User: The target is the DNA repair protein RadA from a Rikenellaceae bacterium.

Target sequence: MTDPACDLAIVVAILSSNFDLSVSPSYCFAGEVGLSGEIRPVSQIERRVAEAEKLGFSTIFISKYNKPFSNGKKSKIKIIELSDIPSLVRNLFQQ

Starting minibinder sequence: PNLADKYVEAAAKLIMGAGLKFKTEEDIKKFVKEVGTDEFFKKHKKPLEEAEKEIRKILKENN

Co-folded model of the target and the binder:
């Protein structure tokens, strides 16, 4: 079973563990990580965002390059769009 | 403990909402063990090194 959308979460888990850095348990991540560190769009991004909200996450981190979609103004989940791994790191860990 | 075991629990929680095929945390843990191997680290060595540099910069700025 493979789902490249899991790349981003795996990278975050590695970084969190290796550097002993906190990541909120209410965050989730959906994105493929390219060989040069780009964060790539994934299939069915609308459904992934809806599922994250249904499960109670406060924030989902995704690629800036996903197809446009409507999240609706009633949505409670915050969406953070990222282009690359350095941007991810700054967003998560920079004060 | 090896790196794969160390982060399996954390990764499972982080991808629960993103994975359309995963129905349970146990399914996610099995998947993370399958892909969180030396091959994953080898494939993503470059972005992981870039991330490390950025983290070290942040930690230096935060002291």
């Amino acid at each position: 079973m493979t789902d490249p959308a899991c790349d981003l979460a795996i990278v975050v888990a590695i970084l969190s563990s290796n550097f002993d850095l906190s990541v909120s348990p209410s965050y989730c991540f959906a994105g493929e990580v390219g060989l040069s560190g780009e964060i790539r769009p994934v299939s069915q991004i609308e459904r992934r965002v809806a599922e994250a909200e249904k499960l109670g996450f406060s924030t989902i981190f995704i690629s800036k390059y996903n197809k446009p979609f409507s999240n609706g103004k009633k949505s409670k989940i915050k969406i953070i769009e990222l282009s690359d791994i350095p941007s991810l790191v700054r967003n998560l860990f920079q004060q | 403990p090896n790196l794969a075991d160390k982060y399996v629990e954390a990764a499972a929680k982080l991808i629960m909402g993103a994975g359309l095929k995963f129905k349970t945390e146990e399914d996610i843990k099995k998947f993370v063990k399958e892909v969180g191997t030396d091959e994953f680290f080898k494939k993503h060595k470059k972005p992981l090194e870039e991330a490390e540099k950025e983290i070290r910069k942040i930690l230096k700025e935060n002291n």

Expert: All structures and binding outcomes here are predictions from computed models of the complex, not measurements.

User: What happens on changing the binder's phenylalanine 22 to tryptophan?

Expert: Predicted affinity is essentially unchanged, so the starting design remains the reference for comparison. In the loop after the binder's first helix, Phe22 rests against the target's Met1 and Cys6. The larger tryptophan only grazes Cys6, while the binder's Tyr7 picks up the target's Ser17. Extra ring area seems to offer nothing here.

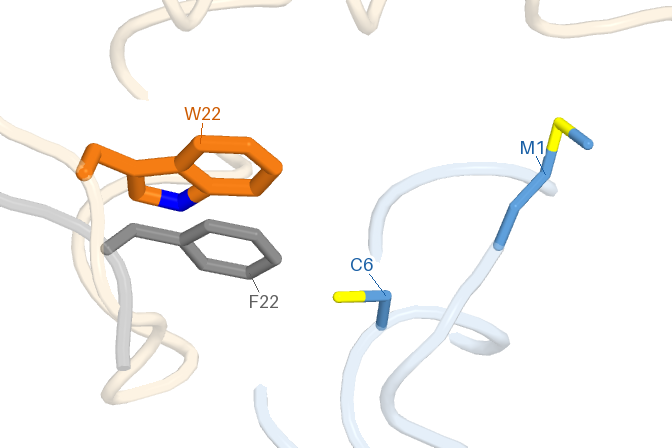
Phenylalanine 22 to tryptophan beside the target's Met1 and Cys6, with the old side chain gray, the new one orange and target residues blue. Each close-up shows one of several predicted models, with close polar atoms joined by dashes; the text goes by what most predictions agree on, which may be fewer bonds.

User: And glutamate 54 to tyrosine?

Expert: This mutant is a poorer predicted binder. Glu54, in the third helix, lies against the target's Val89 and Arg90 and forms a salt bridge with that arginine. Tyrosine keeps both neighbors and hydrogen bonds to the target's Gln94, but cannot pair charges. The binder's Ile58 also loses the target's Val89. The gains apparently do not repay the lost salt bridge, and glutamate stays.

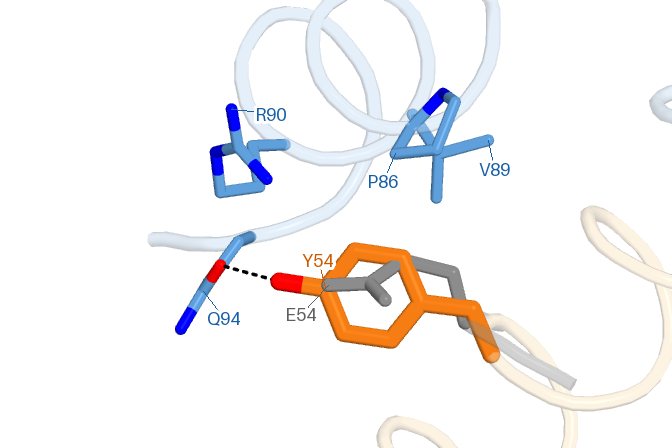
Glutamate 54 to tyrosine, with the target's Val89, Arg90 and Gln94.

User: What about alanine 11 to glycine?

Expert: The substitution is predicted to be harmless, though no improvement, and is not kept. Ala11, in the first helix, only brushes the target's Ala13. Glycine makes no consistent contact, and the binder settles into a different position, with its Leu48 meeting the target's Ile14. The methyl group seems to contribute little.

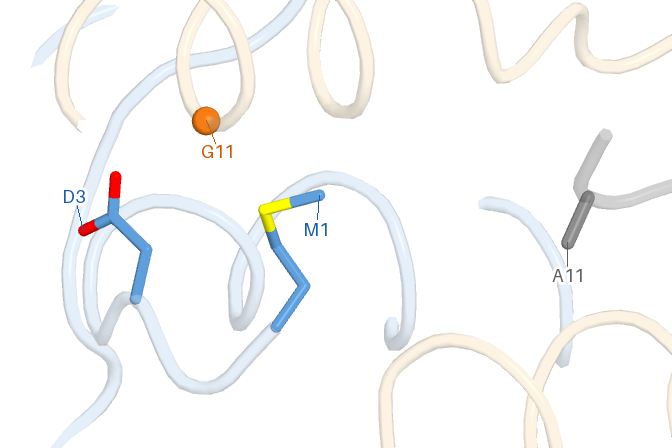
Alanine 11 to glycine near the target's Met1 and Asp3, with the old binder overlaid on the new pose.

User: How does phenylalanine 31 to tyrosine fare?

Expert: It is predicted to strengthen binding and becomes the reference. Phe31, in the second helix, contacts the target's Met1, Thr2 and Cys6. Tyrosine gives up Met1 but keeps the others and hydrogen bonds to the backbone of the target's Asp3. The added hydroxyl probably anchors the ring, although contacts also change elsewhere, with the first helix gaining some and the third losing some.

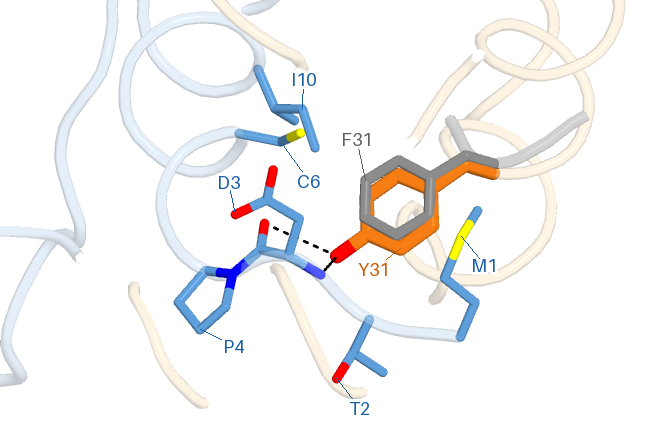
Phenylalanine 31 to tyrosine, with the target's Met1, Thr2, Asp3 and Cys6.

User: What does proline 47 to glutamine do?

Expert: Predicted affinity decreases, so proline stays. In the third helix, Pro47 sits against the target's Val33, Gly37 and Ile85. Glutamine trades Ile85 for Leu35 and hydrogen bonds to that leucine's backbone, but the binder's His44 loses its bond to the backbone of the target's Val33. One hydrogen bond replaces another, and the compact ring may simply fit better than a flexible polar chain.

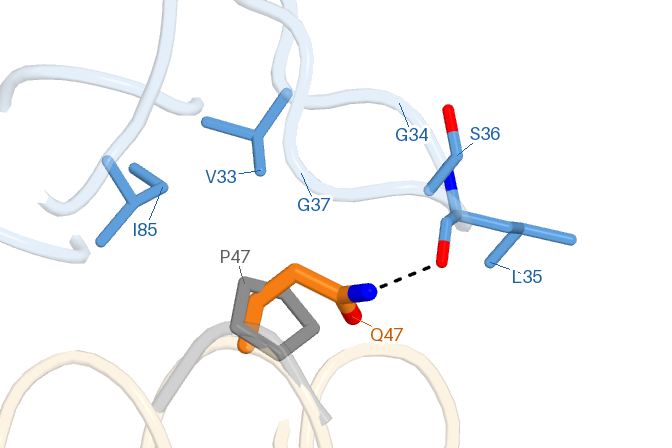
Proline 47 to glutamine, with the target's Val33, Leu35, Gly37 and Ile85.

User: And glutamate 50 to tryptophan?

Expert: The mutant scores below the reference and is set aside. Glu50, also in the third helix, hardly reaches the target's Pro86, whereas tryptophan lies against both Pro86 and Gly37. Across the interface, however, the binder's Leu14 loses its backbone hydrogen bond with the target's Phe29. The bulky ring may win local contact at the expense of the overall fit.

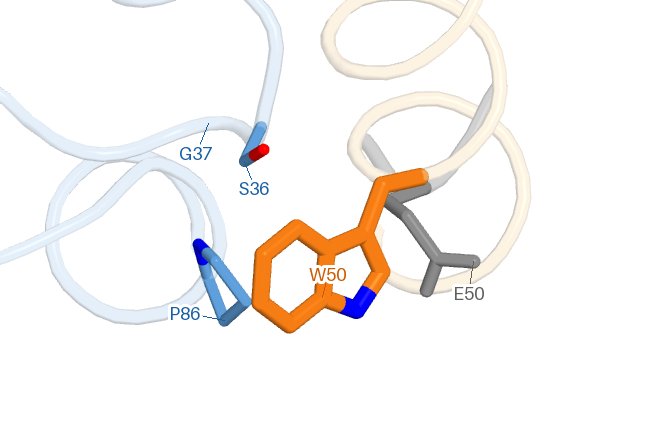
Glutamate 50 to tryptophan, with the target's Gly37 and Pro86.

User: What about phenylalanine 40 to tyrosine?

Expert: This is predicted to be harmful, and phenylalanine is retained. Phe40, in the third helix, contacts the target's hydrophobic Ile10 and Val11. Tyrosine hydrogen bonds to the target's Asp7 and keeps Ile10, but leaves Val11. Unlike at position 31, the hydroxyl may draw the ring away from a useful nonpolar contact, and both it and the aspartate must shed water to pair.

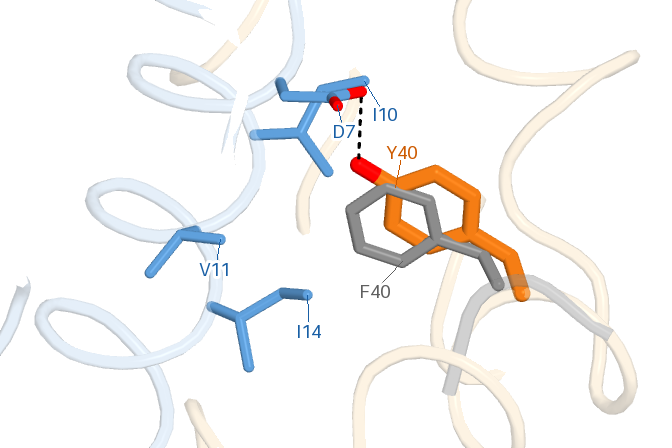
Phenylalanine 40 to tyrosine, with the target's Asp7, Ile10 and Val11.

User: How about leucine 48 to valine?

Expert: Binding is predicted to weaken, so leucine stays. From the third helix, Leu48 lightly touches the target's Val11, Ile14 and Leu15, and valine skims only the latter pair. The binder's Ala11 also loses the target's Ile10, and its Gly17 loses a backbone hydrogen bond with the target's Ala52. Valine is shorter and less suited to a helix, which could unsettle the binder's fit.

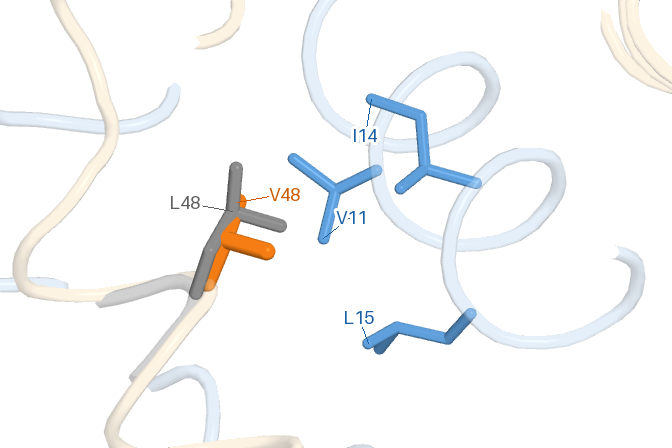
Leucine 48 to valine, with the target's Val11, Ile14 and Leu15.

User: What happens with alanine 18 to phenylalanine?

Expert: It makes a poorer predicted binder and is dropped. The loop residue Ala18 contacts the target's Ala30 and forms a backbone hydrogen bond with the target's Arg48. Phenylalanine reaches the target's Ala9, Cys28, Phe29 and Ala30, but that bond disappears. So do the backbone bonds from the binder's Leu14 and Gly17 to the target's Phe29 and Ala52. The ring probably wedges the backbones apart.

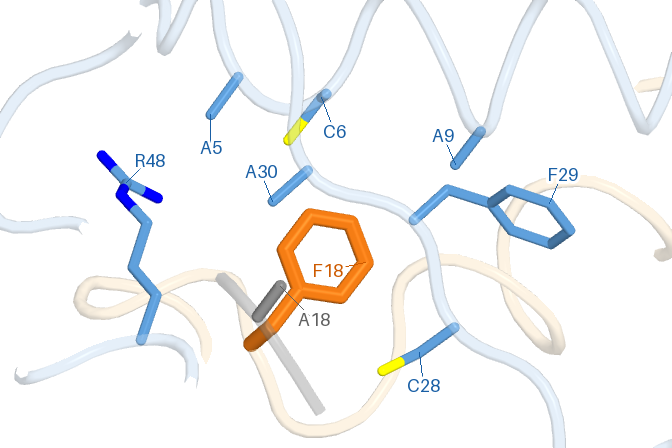
Alanine 18 to phenylalanine, with the target's Ala9, Cys28, Phe29, Ala30 and Arg48.

User: And leucine 14 to phenylalanine?

Expert: Predicted affinity increases, and this mutant, which also carries Tyr31, is the new reference. Leu14, in the first helix, nestles among the target's Ala9, Val12, Ala13 and Phe29, with a backbone hydrogen bond to Phe29. Phenylalanine preserves all of this and extends to the target's Val23. It appears to fill a hydrophobic pocket more completely without displacing the backbone.

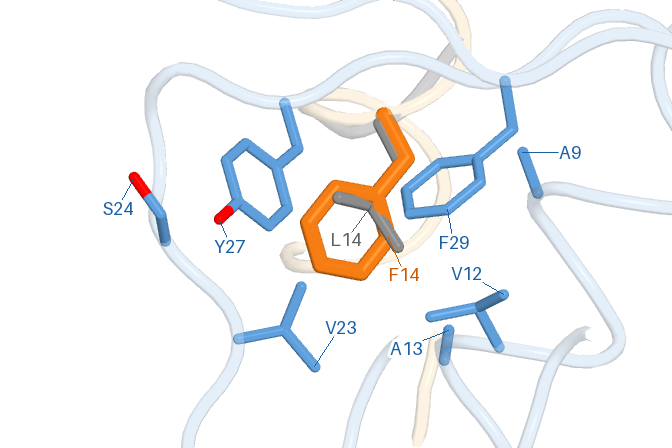
Leucine 14 to phenylalanine, with the target's Ala9, Val12, Ala13, Val23 and Phe29.

User: What does tyrosine 31 to leucine do?

Expert: It scores below the reference, so Tyr31 is carried forward. Leucine keeps the target's Thr2 but loses Cys6 and the hydrogen bond to the Asp3 backbone. The binder's Lys21 also loses its bond to the Thr2 backbone. Together with the phenylalanine comparison, this suggests that the site benefits from tyrosine's reach and polar tip.

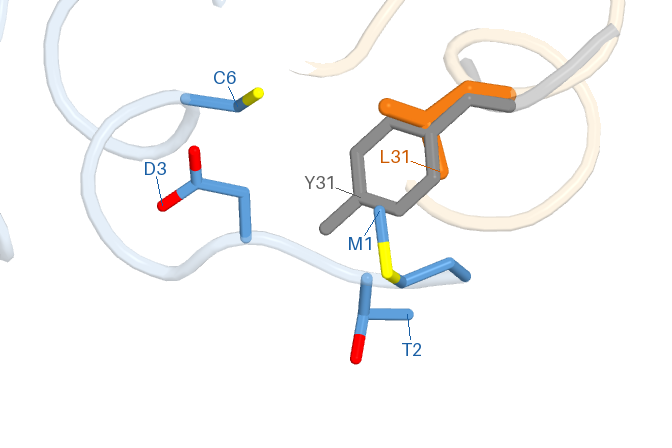
Tyrosine 31 to leucine, with the target's Thr2, Asp3 and Cys6.

User: How does phenylalanine 14 to isoleucine fare?

Expert: Predicted affinity falls sharply, and Phe14 stays. Isoleucine retains the target's Ala9 and Phe29 but loses Val12, Ala13, Val23 and the backbone hydrogen bond with Phe29. The bond between the binder's Gly17 and the target's Ala52 goes too. Leucine, of the same size, kept the Phe29 bond, so shape is the likely problem: isoleucine branches right beside the backbone and fills the pocket poorly.

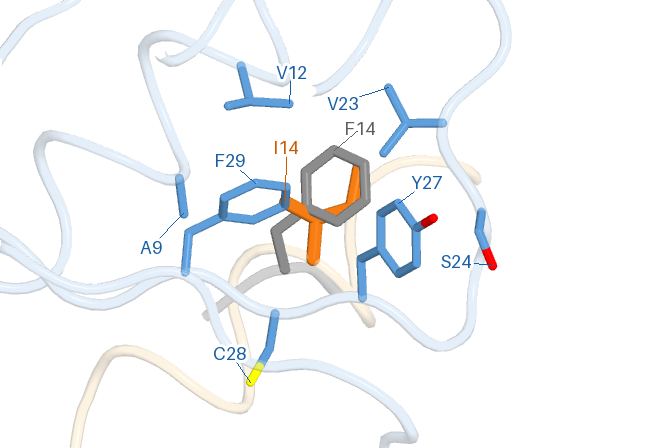
Phenylalanine 14 to isoleucine, with the target's Ala9, Val12, Val23 and Phe29.

User: What about leucine 20 to aspartate?

Expert: The substitution is predicted to weaken binding and is not kept. In the loop, Leu20 lies along the target's Gln44, Arg47 and Arg48. Aspartate forms a salt bridge with Arg47, but loses the other contacts and brings its negative charge close to the target's Asp3. Repulsion and the cost of taking a charge out of water may outweigh the new pairing.

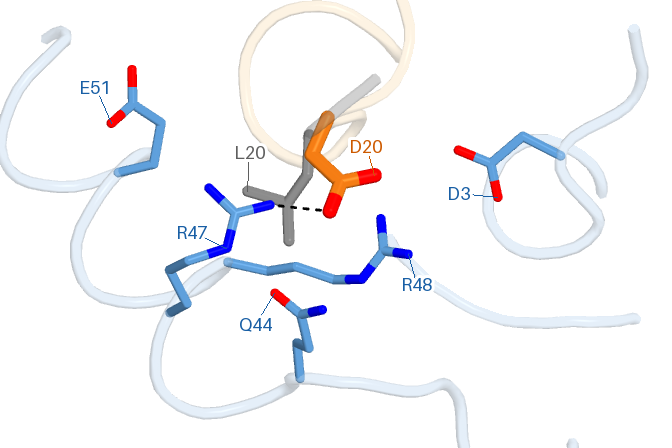
Leucine 20 to aspartate, with the target's Asp3, Gln44, Arg47 and Arg48.

User: And leucine 48 to tryptophan?

Expert: This mutant is a poorer predicted binder, leaving the reference as it is. Tryptophan turns leucine's glancing contacts with the target's Val11, Ile14 and Leu15 into firm ones, while the binder's Arg56 loses the target's Phe19. The contacts do not clearly explain the decline. Since valine also scores lower, leucine's size and shape may suit the space between the helices.

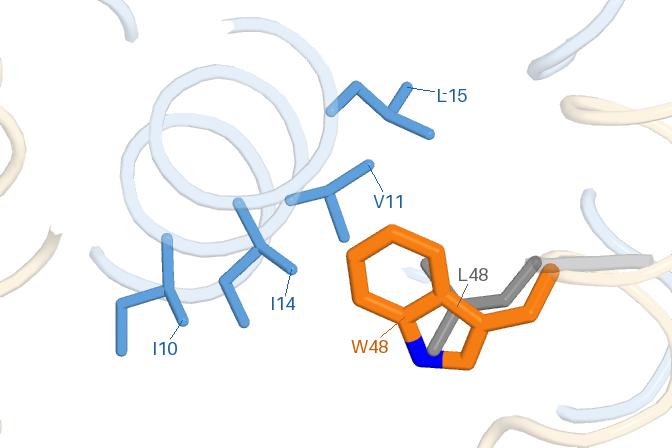
Leucine 48 to tryptophan, with the target's Val11, Ile14 and Leu15.

User: What happens with tyrosine 7 to histidine?

Expert: It scores about level with the reference, which keeps tyrosine. Tyr7, in the first helix, leans on the target's Ala13 and Ile14. Histidine instead contacts the target's Ser17 and hydrogen bonds to it. The polar interaction seems to be a roughly even exchange for the nonpolar ones.

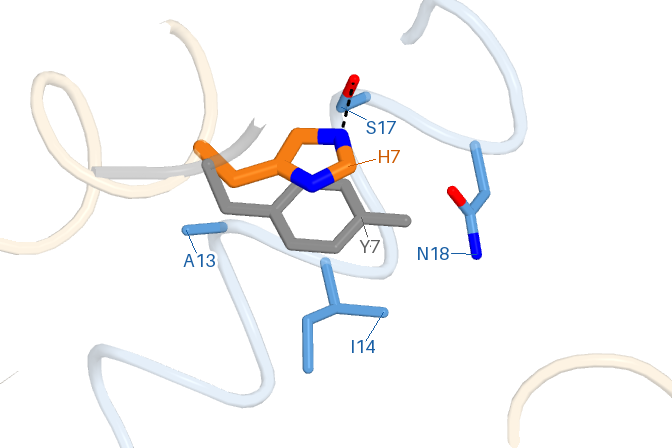
Tyrosine 7 to histidine, with the target's Ala13, Ile14 and Ser17.

User: How about leucine 20 to histidine?

Expert: Predicted affinity holds steady, and leucine remains. Histidine gives up leucine's close contact with the target's Gln44, Arg47 and Arg48, merely skimming Arg48 and Asp3. That this costs so little suggests that aspartate's trouble lies more in its charge than in the lost contacts.

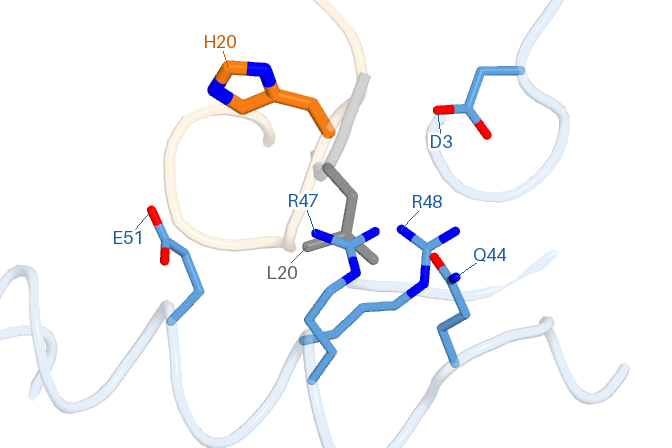
Leucine 20 to histidine, with the target's Asp3, Gln44, Arg47 and Arg48.

User: What does alanine 18 to threonine do?

Expert: It is predicted to be helpful and joins Phe14 and Tyr31 in the new reference. Here Ala18 offers only its backbone hydrogen bond with the target's Arg48. Threonine keeps that bond, fits against the target's Cys28, Phe29, Ala30 and Ile60, and adds a hydrogen bond to the Phe29 backbone. Unlike phenylalanine, it seems small enough to fill the space while leaving the loop seated.

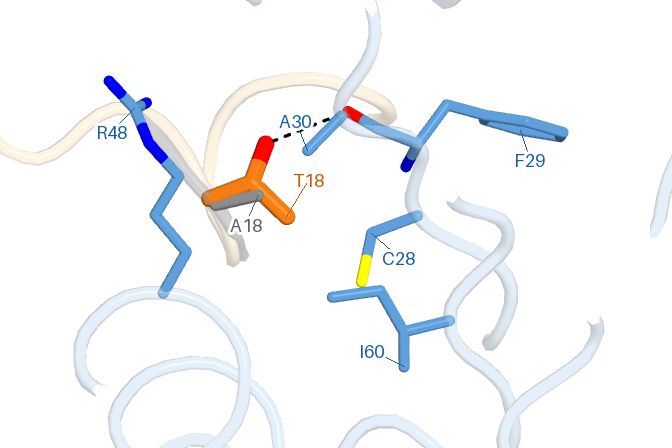
Alanine 18 to threonine, with the target's Cys28, Phe29, Ala30, Arg48 and Ile60.

User: And leucine 48 to proline?

Expert: The mutant scores far below the reference and is discarded. Leucine's light touch on the target's Val11, Ile14 and Leu15 vanishes, and the binder's Ala11 and Lys43 lose the target's Ile10 and Leu35, respectively. Proline lacks a backbone amide hydrogen, and directly after the binder's Pro47 it probably distorts the third helix.

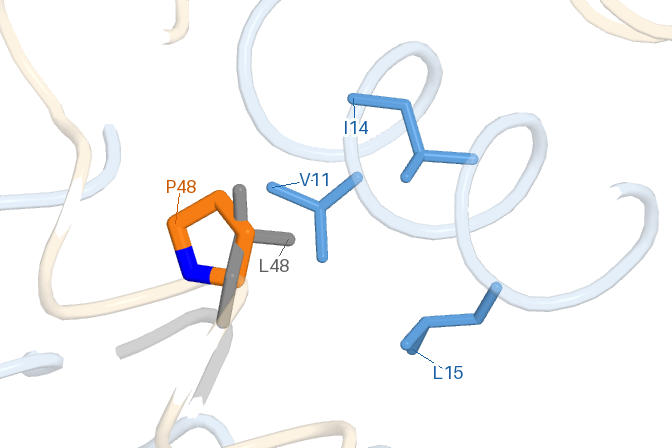
Leucine 48 to proline, with the target's Val11, Ile14 and Leu15.

User: Which design is best overall?

Expert: The one combining phenylalanine 31 to tyrosine, leucine 14 to phenylalanine and alanine 18 to threonine. It is a far better predicted binder than the start, with a confidently modeled interface.

Final sequence: PNLADKYVEAAAKFIMGTGLKFKTEEDIKKYVKEVGTDEFFKKHKKPLEEAEKEIRKILKENN

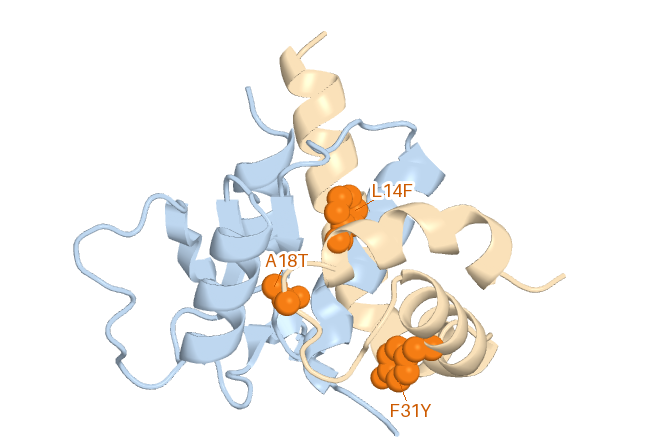
The whole final complex, with the target pale blue, the binder pale orange and side chains that differ from the start as orange spheres.

User: What does this target want from a binder?

Expert: The predictions favor phenylalanine at binder position 14, filling the pocket by the target's Val23 and Phe29, threonine at 18, bonding to the Phe29 backbone, and tyrosine at 31, reaching the Asp3 backbone. In the third helix, they favor a nonpolar ring at 40, proline at 47, leucine at 48 and glutamate at 54, opposite the target's Arg90. The binder's Ile55 and Ile58 cover a hydrophobic patch around the target's Val89 and Phe93, though neither is varied. Binder positions 7, 11 and 22 tolerate the substitutions tried, and 20 accepts histidine.

The predictions argue against isoleucine at 14, bulky rings at 18, 48 or 50, a negative charge at 20 and, especially, proline at 48. Added contacts tend to improve predicted binding when the existing fit survives, above all the backbone hydrogen bonds with the target's Phe29, Arg48 and Ala52.